Designing a minibinder for an AraC/XylS-type helix-turn-helix protein

Our target is a protein from Chitinophagaceae that contains an AraC/XylS-type helix-turn-helix domain. The sequence used, possibly only part of the protein, is: MQQTVFIKGMVCQRCIEIITTELKKINLLPAEVMLGELKFSSDNRYLDLNLLNDQIRPLGFSILENRKEKIAGIIKKIIHDVYNGAFDFPEGFLFSGYLSKQIGKSYDTISHLFSSEEGSTIEKYLIEYRIEKTKEFLLYTEYTLTEISFKLGFSSTAHISRQFKQYTGMTPSDFKTIHASGIKTNR

The site is a largely helical surface running from target Y125 to Y140, with H80 and the N84 loop alongside. It mixes aromatic rings with charged side chains.

We start from a 64-residue minibinder that lays its strands across this surface: GLYLIRRIKDSNSDGEEYFLFSFDKDSSDLKFFRNIPPEELENFEILSTYESKFFTSLLVRPKQ

A model of the two together, with the target as the first chain:
């Protein structure tokens, strides 16, 4: 049996090394360490979360108490990091593979956990998020729809247009026209 | 928190730069990302706010 503890913060390889070194000082050795996660063997020993937290807090890390909500929160953060308009999409990018690599679980497991915690799918969340980002860019930037499509990882201008209309009831052009006042906002 | 500051030029040709701050609205585990320190905001004039179910965006420019 493994007990998983979620760690708040930017966990990188150097962060993993720092955390592991500190935990050795108190004989709290994880079986596995991944970005944002510590996995402990439950060898009939209770994990003292207060001791763990006290050891890592001076380093800028903290424990998240609700593991299921935290997994969905991590998934949402990754979606936001990828689909914010600044991500450099590699050729042949597959979000499911990227998400699986970042979390250290199969996509099927991740998808199940998200649906269990949120009551809807990652796919629905992603579509809705990218549509809201499209609205933001239409309102506040001079980006063309083609540029927005690239920045948000749509396969084509036709793809973003169709999906936008499906979810908002209007075309991106109509949306921009109705709200065209530069810095003015949705009222 | 604060992640994705975008520089946006005003299309009105005066060359004035605007910035777009985007703050995630997600689970309670990420709530501190919605609370930009007041000191950082004090240097900016907020021109517009966009609210979505996923994020809050502030269109800002530096105070002169």
């Amino acid at each position: 049996m493994q007990q998983t503890v979620f760690i708040k913060g930017m966990v990188c390889q150097r962060c993993i090394e720092i955390i592991t070194t500190e935990l050795k000082k108190i004989n709290l050795l994880p079986a596995e360490v991944m970005l944002g996660e510590l996995k402990f063997s439950s060898d009939n020993r209770y994990l003292d979360l207060n001791l763990l937290n006290d050891q890592i807090r001076p380093l800028g890390f903290s424990i998240l108490e609700n593991r299921k909500e935290k997994i969905a929160g991590i998934i949402k953060k990754i979606i936001h990091d990828v689909y914010n308009g600044a991500f450099d999409f590699p050729e042949g990018f597959l979000f499911s593979g990227y998400l699986s690599k970042q979390i250290g679980k199969s996509y099927d497991t991740i998808s199940h956990l998200f649906s269990s915690e949120e009551g809807s799918t990652i796919e629905k969340y992603l579509i809705e998020y990218r549509i809201e980002k499209t609205k933001e860019f239409l309102l506040y930037t001079e980006y063309t729809l083609t540029e927005i499509s690239f920045k948000l990882g749509f396969s084509s201008t036709a793809h973003i247009s169709r999906q936008f209309k499906q979810y908002t009831g209007m075309t991106p052009s109509d949306f921009k026209t109705i709200h065209a006042s530069g810095i003015k906002t949705n009222r | 928190g604060l992640y994705l500051i975008r520089r946006i030029k005003d299309s009105n040709s005066d060359g004035e730069e605007y910035f777009l701050f985007s703050f995630d609205k997600d689970s309670s585990d990420l709530k501190f990302f919605r609370n930009i320190p007041p000191e950082e905001l004090e240097n900016f004039e907020i021109l517009s706010t966009y609210e979505s179910k996923f994020f809050t965006s502030l269109l800002v420019r530096p105070k002169q």

Every structure and outcome here is a model's prediction, and none has been checked by experiment. Each variant mutates the binder and is compared with the running best, initially this starting design.

1. L4Q/S11Y comes out ahead in the prediction. On the first strand, the glutamine rests against target N84 as the leucine did. In the nearby loop, the tyrosine trades serine's contact with target E142 for packing on Y140 and I183, plausibly because a ring offers more surface. The binder shifts, and its S22 loses a hydrogen bond to target K133. We cannot divide the credit, and both mutations enter the running best.

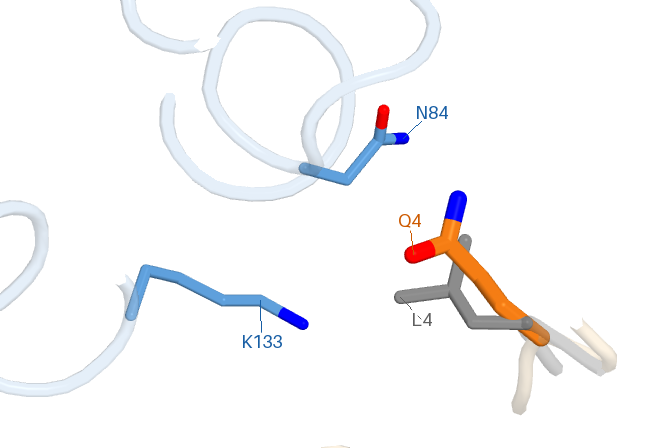
L4Q near target N84 and K133, with the old binder laid onto the new pose, the old side chain gray, the new one orange and target residues blue. The close-ups each come from a single predicted structure, whose polar contacts are dashed; the text follows the consensus of the predictions, so the two can differ.

2. With Q4I/R6I, the prediction falls far behind, and the binder has no reliable placement. Its R6 had hydrogen-bonded to the backbone of target N84 and packed on F137, while Q4 lay against N84. Isoleucine side chains cannot hydrogen-bond, which may leave this polar edge unanchored.

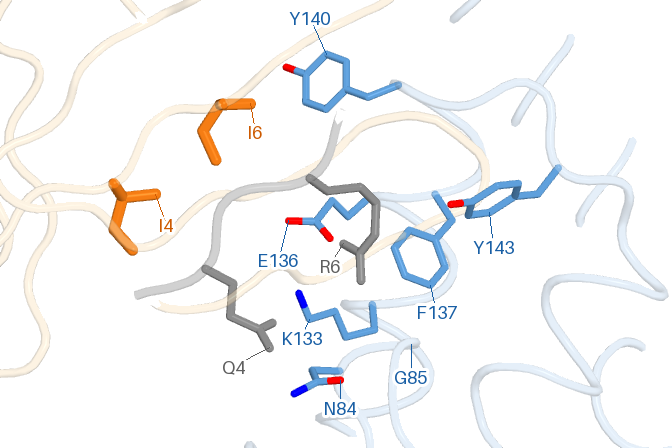
Q4I/R6I laid onto the earlier pose, near target N84, K133 and F137.

3. N12G/F55Y also lands far behind in the prediction, without a convincing pose. Binder N12 only grazed target E142 and K184, but F55, on the fifth strand, packed among Y129, E132, K133 and E136. An added hydroxyl might crowd that space, or glycine might loosen the loop.

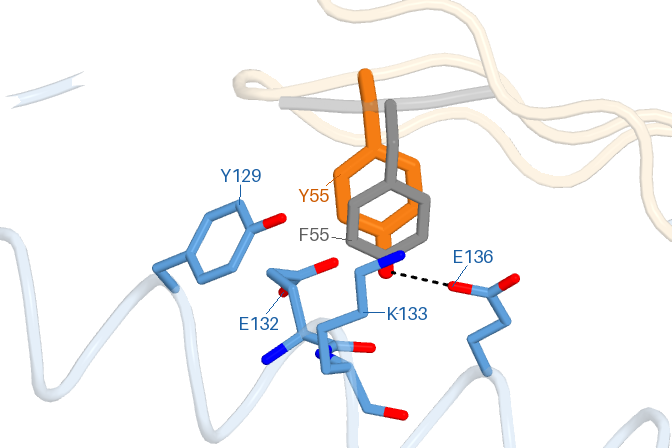
F55Y with target Y129, E132, K133 and E136.

4. G1A/L2M comes out about level in the prediction. At the binder's N-terminus, alanine brushes target D81, while methionine gives up leucine's contact with target V11. The pose moves, but this end seems to contribute little, and we keep the running best.

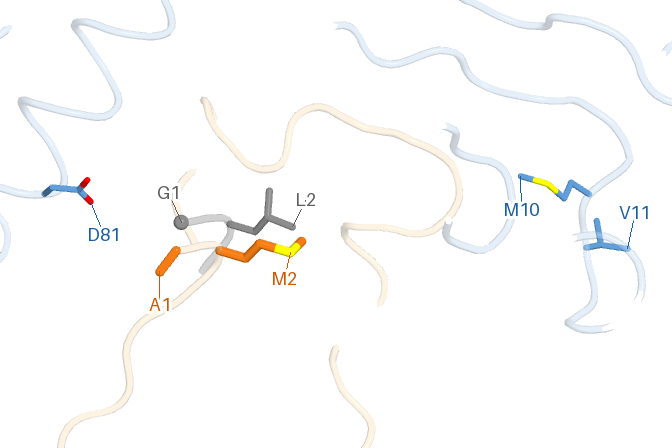
G1A/L2M with target M10, V11 and D81.

5. The prediction puts R6K/N12S behind. Neither new side chain holds a steady contact, so position 6 loses target N84 and F137, and as the pose shifts, binder Y11 leaves target Y140. Lysine preserves the charge, suggesting that arginine's reach and flat hydrogen-bonding tip matter, though N12S may share the blame.

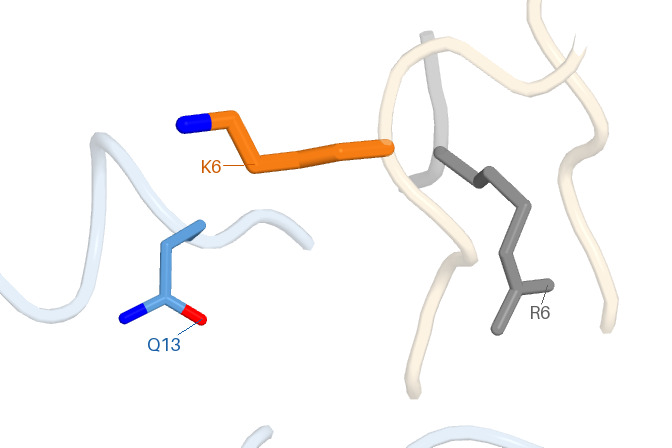
R6K and target Q13, with the old binder laid onto the new pose.

6. D26E/L59F comes out far ahead in the prediction. In its loop, the longer glutamate turns simple contact with target K8 into a salt bridge and reaches K76 and H80. On the fifth strand, phenylalanine takes over leucine's packing on target Y140. The binder resettles, with D24 hydrogen-bonding to target Y129, S27 to target D81, and F32 packing on target A86. This broader footprint may explain the gain, and both mutations join the running best.

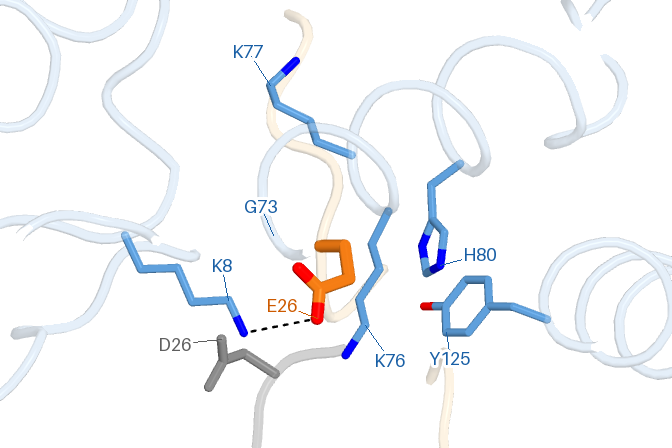
D26E near target K8, K76 and H80, with the old binder laid onto the new pose.

7. S13K/F55Y finishes far behind in the prediction, with no dependable pose. Binder S13, in a loop, had no lasting target contact to lose. Suspicion therefore falls on the tyrosine, which again replaces a well-packed phenylalanine.

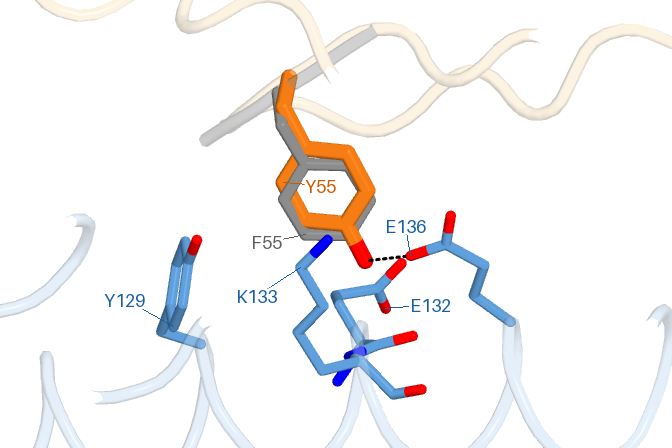
F55Y beside target Y129, E132, K133 and E136.

8. For D10T/D24S, the predicted result is far behind. Threonine removes a negative charge near target E142 and packs on T141, which looks helpful. On the second strand, however, serine keeps aspartate's hydrogen bond to target H80 but loses the one to Y129. The binder shifts and sheds bonds to target K8, D81 and N84, so the carboxylate may help hold it in register.

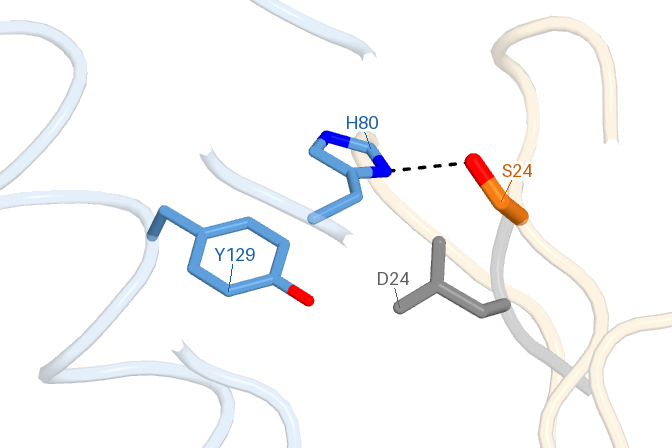
D24S with target H80 and Y129.

9. S48D/F55Y comes out far behind in the prediction. On the fourth strand, aspartate keeps serine's hydrogen bond and packing with target Y140. The tyrosine hydrogen-bonds to target E136 and the backbone of E132 and K133, but no longer packs on E132. Binder Q4 and R6 lose their bonds to target N84, so accommodating the hydroxyl may displace the sheet.

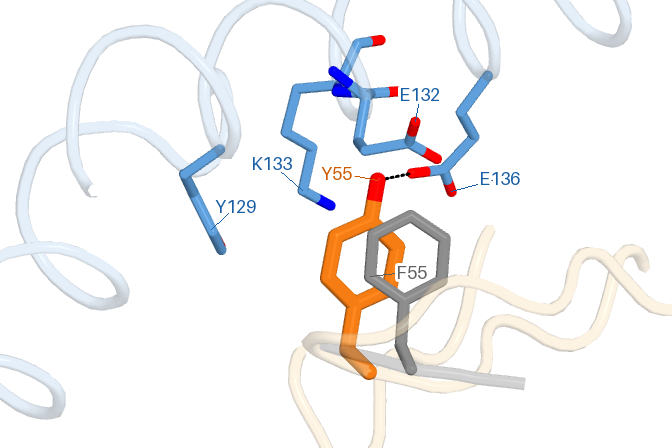
F55Y among target Y129, E132, K133 and E136.

10. Y11H/F59I trails far behind in the prediction. Histidine loses the tyrosine's contact with target E142. Isoleucine still packs on target Y140 and adds I183, but binder S48 loses its hold on Y140. Larger rings may support this edge better, although neither mutation is tested alone.

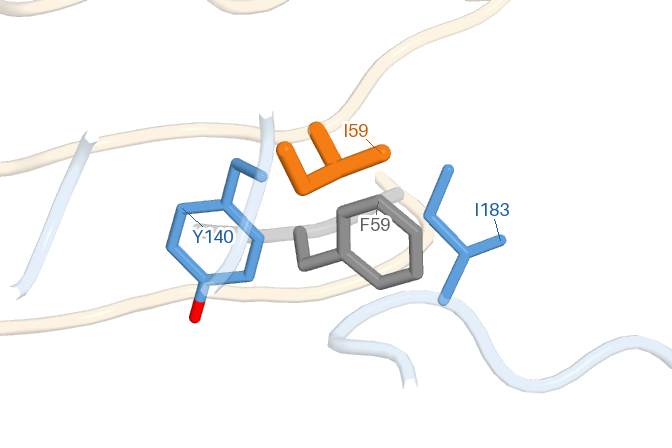
F59I with target Y140 and I183.

11. The prediction leaves Y11W/Y50A far behind. Tryptophan only skims target E142, where tyrosine packed. On the fourth strand, binder Y50 had covered target K135, L139, Y140 and N186 and hydrogen-bonded to E132, whereas alanine reaches only Y140. Losing that much packing is a likely cost.

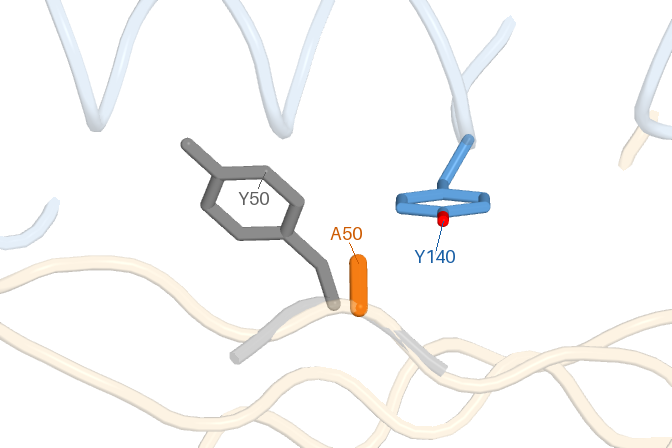
Y50A and target Y140, with the old binder laid onto the new pose.

12. L30G/F54K comes out far behind in the prediction and finds no trustworthy pose. Both loop positions lose hydrophobic side chains: binder L30 had touched target R14 and I18, and F54 had nestled among H80, Y125, E128, Y129 and E132. Despite the nearby glutamates, lysine is probably a poor substitute for a ring there.

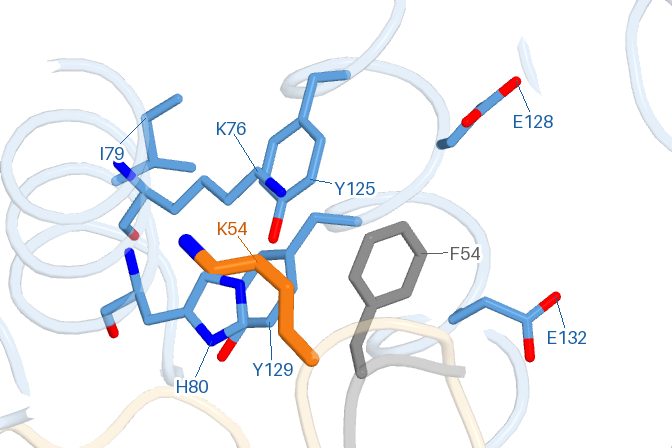
F54K laid onto the earlier pose, near target H80, Y125 and Y129.

13. S22D/F32P ends up far behind in the prediction, also with no reliable placement. Binder S22, on the second strand, had hydrogen-bonded to target E136, which would tend to repel an aspartate. Proline removes the loop ring that packed on target A86 and restricts the backbone. Either could be responsible.

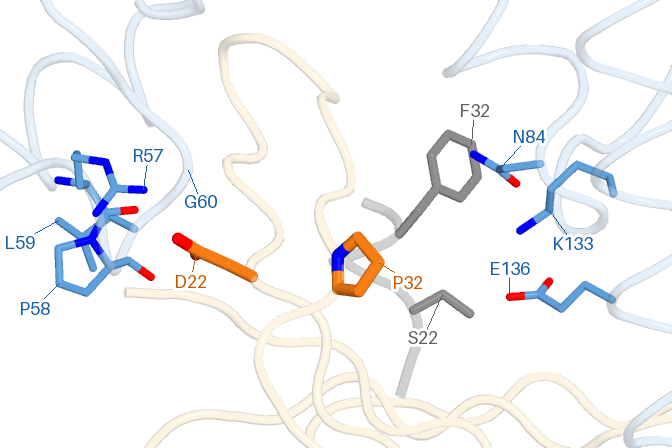
S22D/F32P laid onto the earlier pose, with target N84, K133 and E136.

14. With L2R/E26Y, we are far behind in the prediction. Arginine abandons the leucine's contact with target L59. Tyrosine packs on target K76, K77 and H80 but forfeits the salt bridge to K8. An acid may suit this lysine-rich patch better, though the arginine and a shifted pose cloud the comparison.

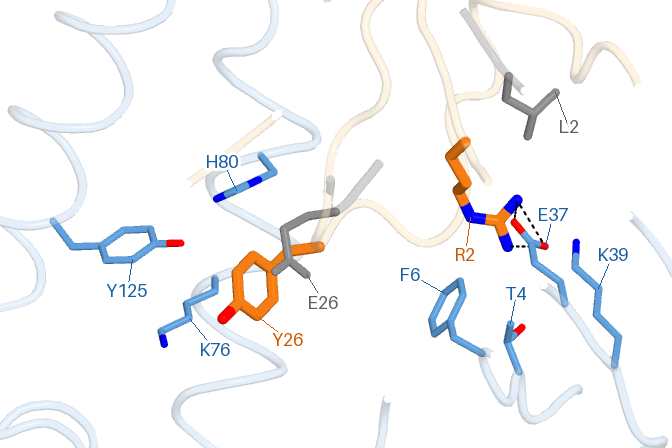
L2R/E26Y with target K76, H80 and Y125.

15. S22T/Y50F comes out ahead in the prediction. Threonine keeps the hydrogen bond to target E136 and generally suits a strand. Phenylalanine keeps the packing on target K135, L139 and Y140 while releasing E132 and N186, so the hydroxyl appears dispensable. Binder Y11 now packs on target Y140 and I183 and bonds to the L139 backbone, although E26 loses its salt bridge to target K8. The pair passes into the running best.

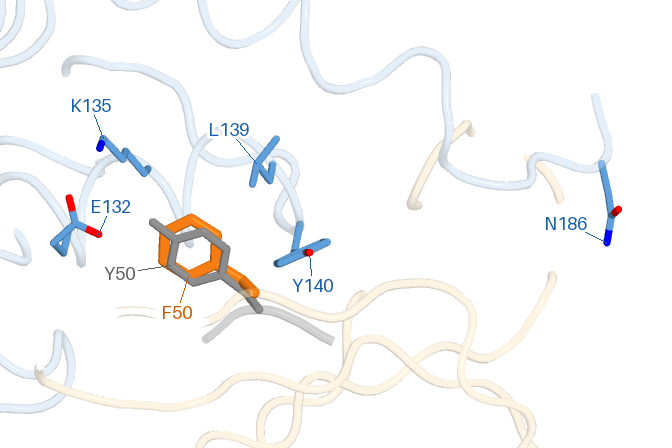
Y50F with target E132, K135, L139 and Y140.

16. R6I/F55Y falls far behind in the prediction. Isoleucine still packs on target F137 but loses arginine's bond to the N84 backbone. The tyrosine again swaps packing on target E132 for hydrogen bonds. The binder shifts, perhaps to make room, and its T22 and D24 lose their bonds to target E136 and Y129.

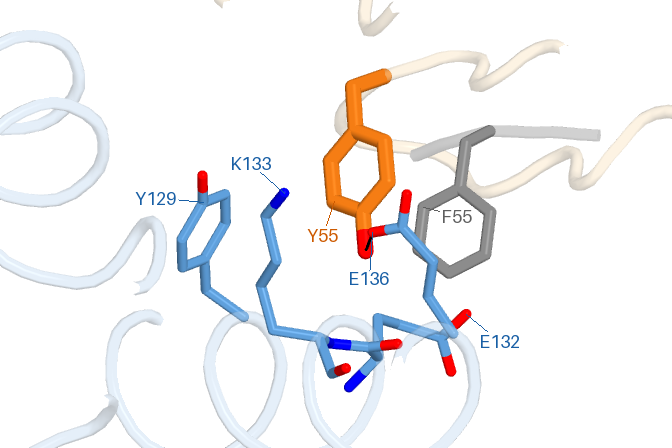
F55Y next to target Y129, E132, K133 and E136.

17. S48D/F55Y, now on the updated running best, again comes out far behind in the prediction. The aspartate holds target Y140 and the tyrosine makes the same hydrogen bonds as before, but binder Y11 comes away from target L139, Y140 and I183. Large losses with several different partner mutations implicate F55Y without isolating it.

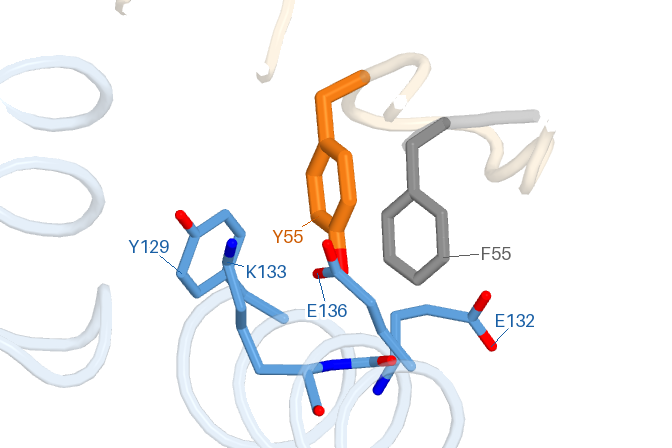
F55Y alongside target Y129, E132, K133 and E136.

18. The prediction places E26L/F54W far behind. Leucine keeps target K76 and H80 and adds K77, while tryptophan keeps the phenylalanine's neighbors and hydrogen-bonds to target Y125. Yet binder D24 and S27 lose their bonds to target Y129 and D81. The local contacts don't explain the drop, but extra bulk or the missing charge may unsettle this region.

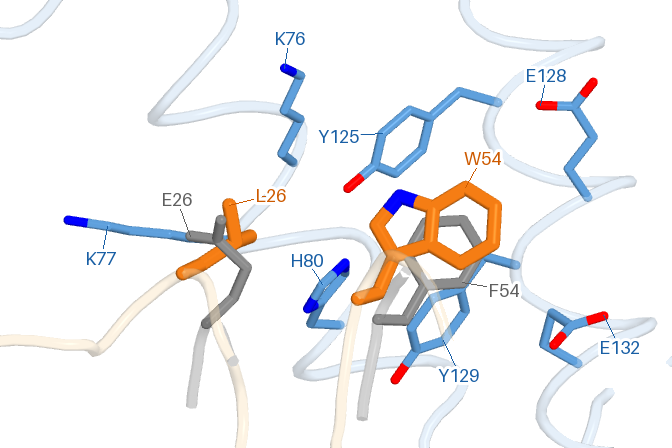
E26L/F54W with target K76, H80, Y125 and Y129.

The overall best is variant 15, which carries L4Q/S11Y/S22T/D26E/Y50F/L59F. It comes out far ahead of the start in the prediction, with a confidently modelled interface. Its sequence is: GLYQIRRIKDYNSDGEEYFLFTFDKESSDLKFFRNIPPEELENFEILSTFESKFFTSLFVRPKQ

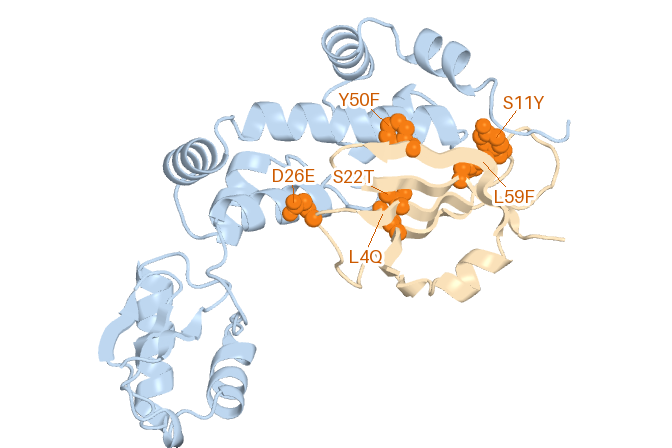
The final complex, with the target pale blue, the binder pale orange and side chains that differ from the start as orange spheres.

So what does this target want? With the caution that every mutation came paired, the predictions favor an aromatic center. Binder F54 and F55 cover the target helix from Y125 to E136, F50 lies on target K135, L139 and Y140, and binder F59 and Y11 meet target Y140 and I183.

Around these rings, they favor well-placed polar groups: binder Q4 and R6 at target N84, a small hydroxyl side chain at 22 for target E136, aspartate at 24 for target H80 and Y129, and glutamate at 26 beside target K76.

They argue against tyrosine at binder position 55, lysine or tryptophan at 54, alanine at 50, an acid at 22, and replacing R6, D24 or E26. In these models, a new local hydrogen bond seems a poor trade when it unseats the rest of the binder.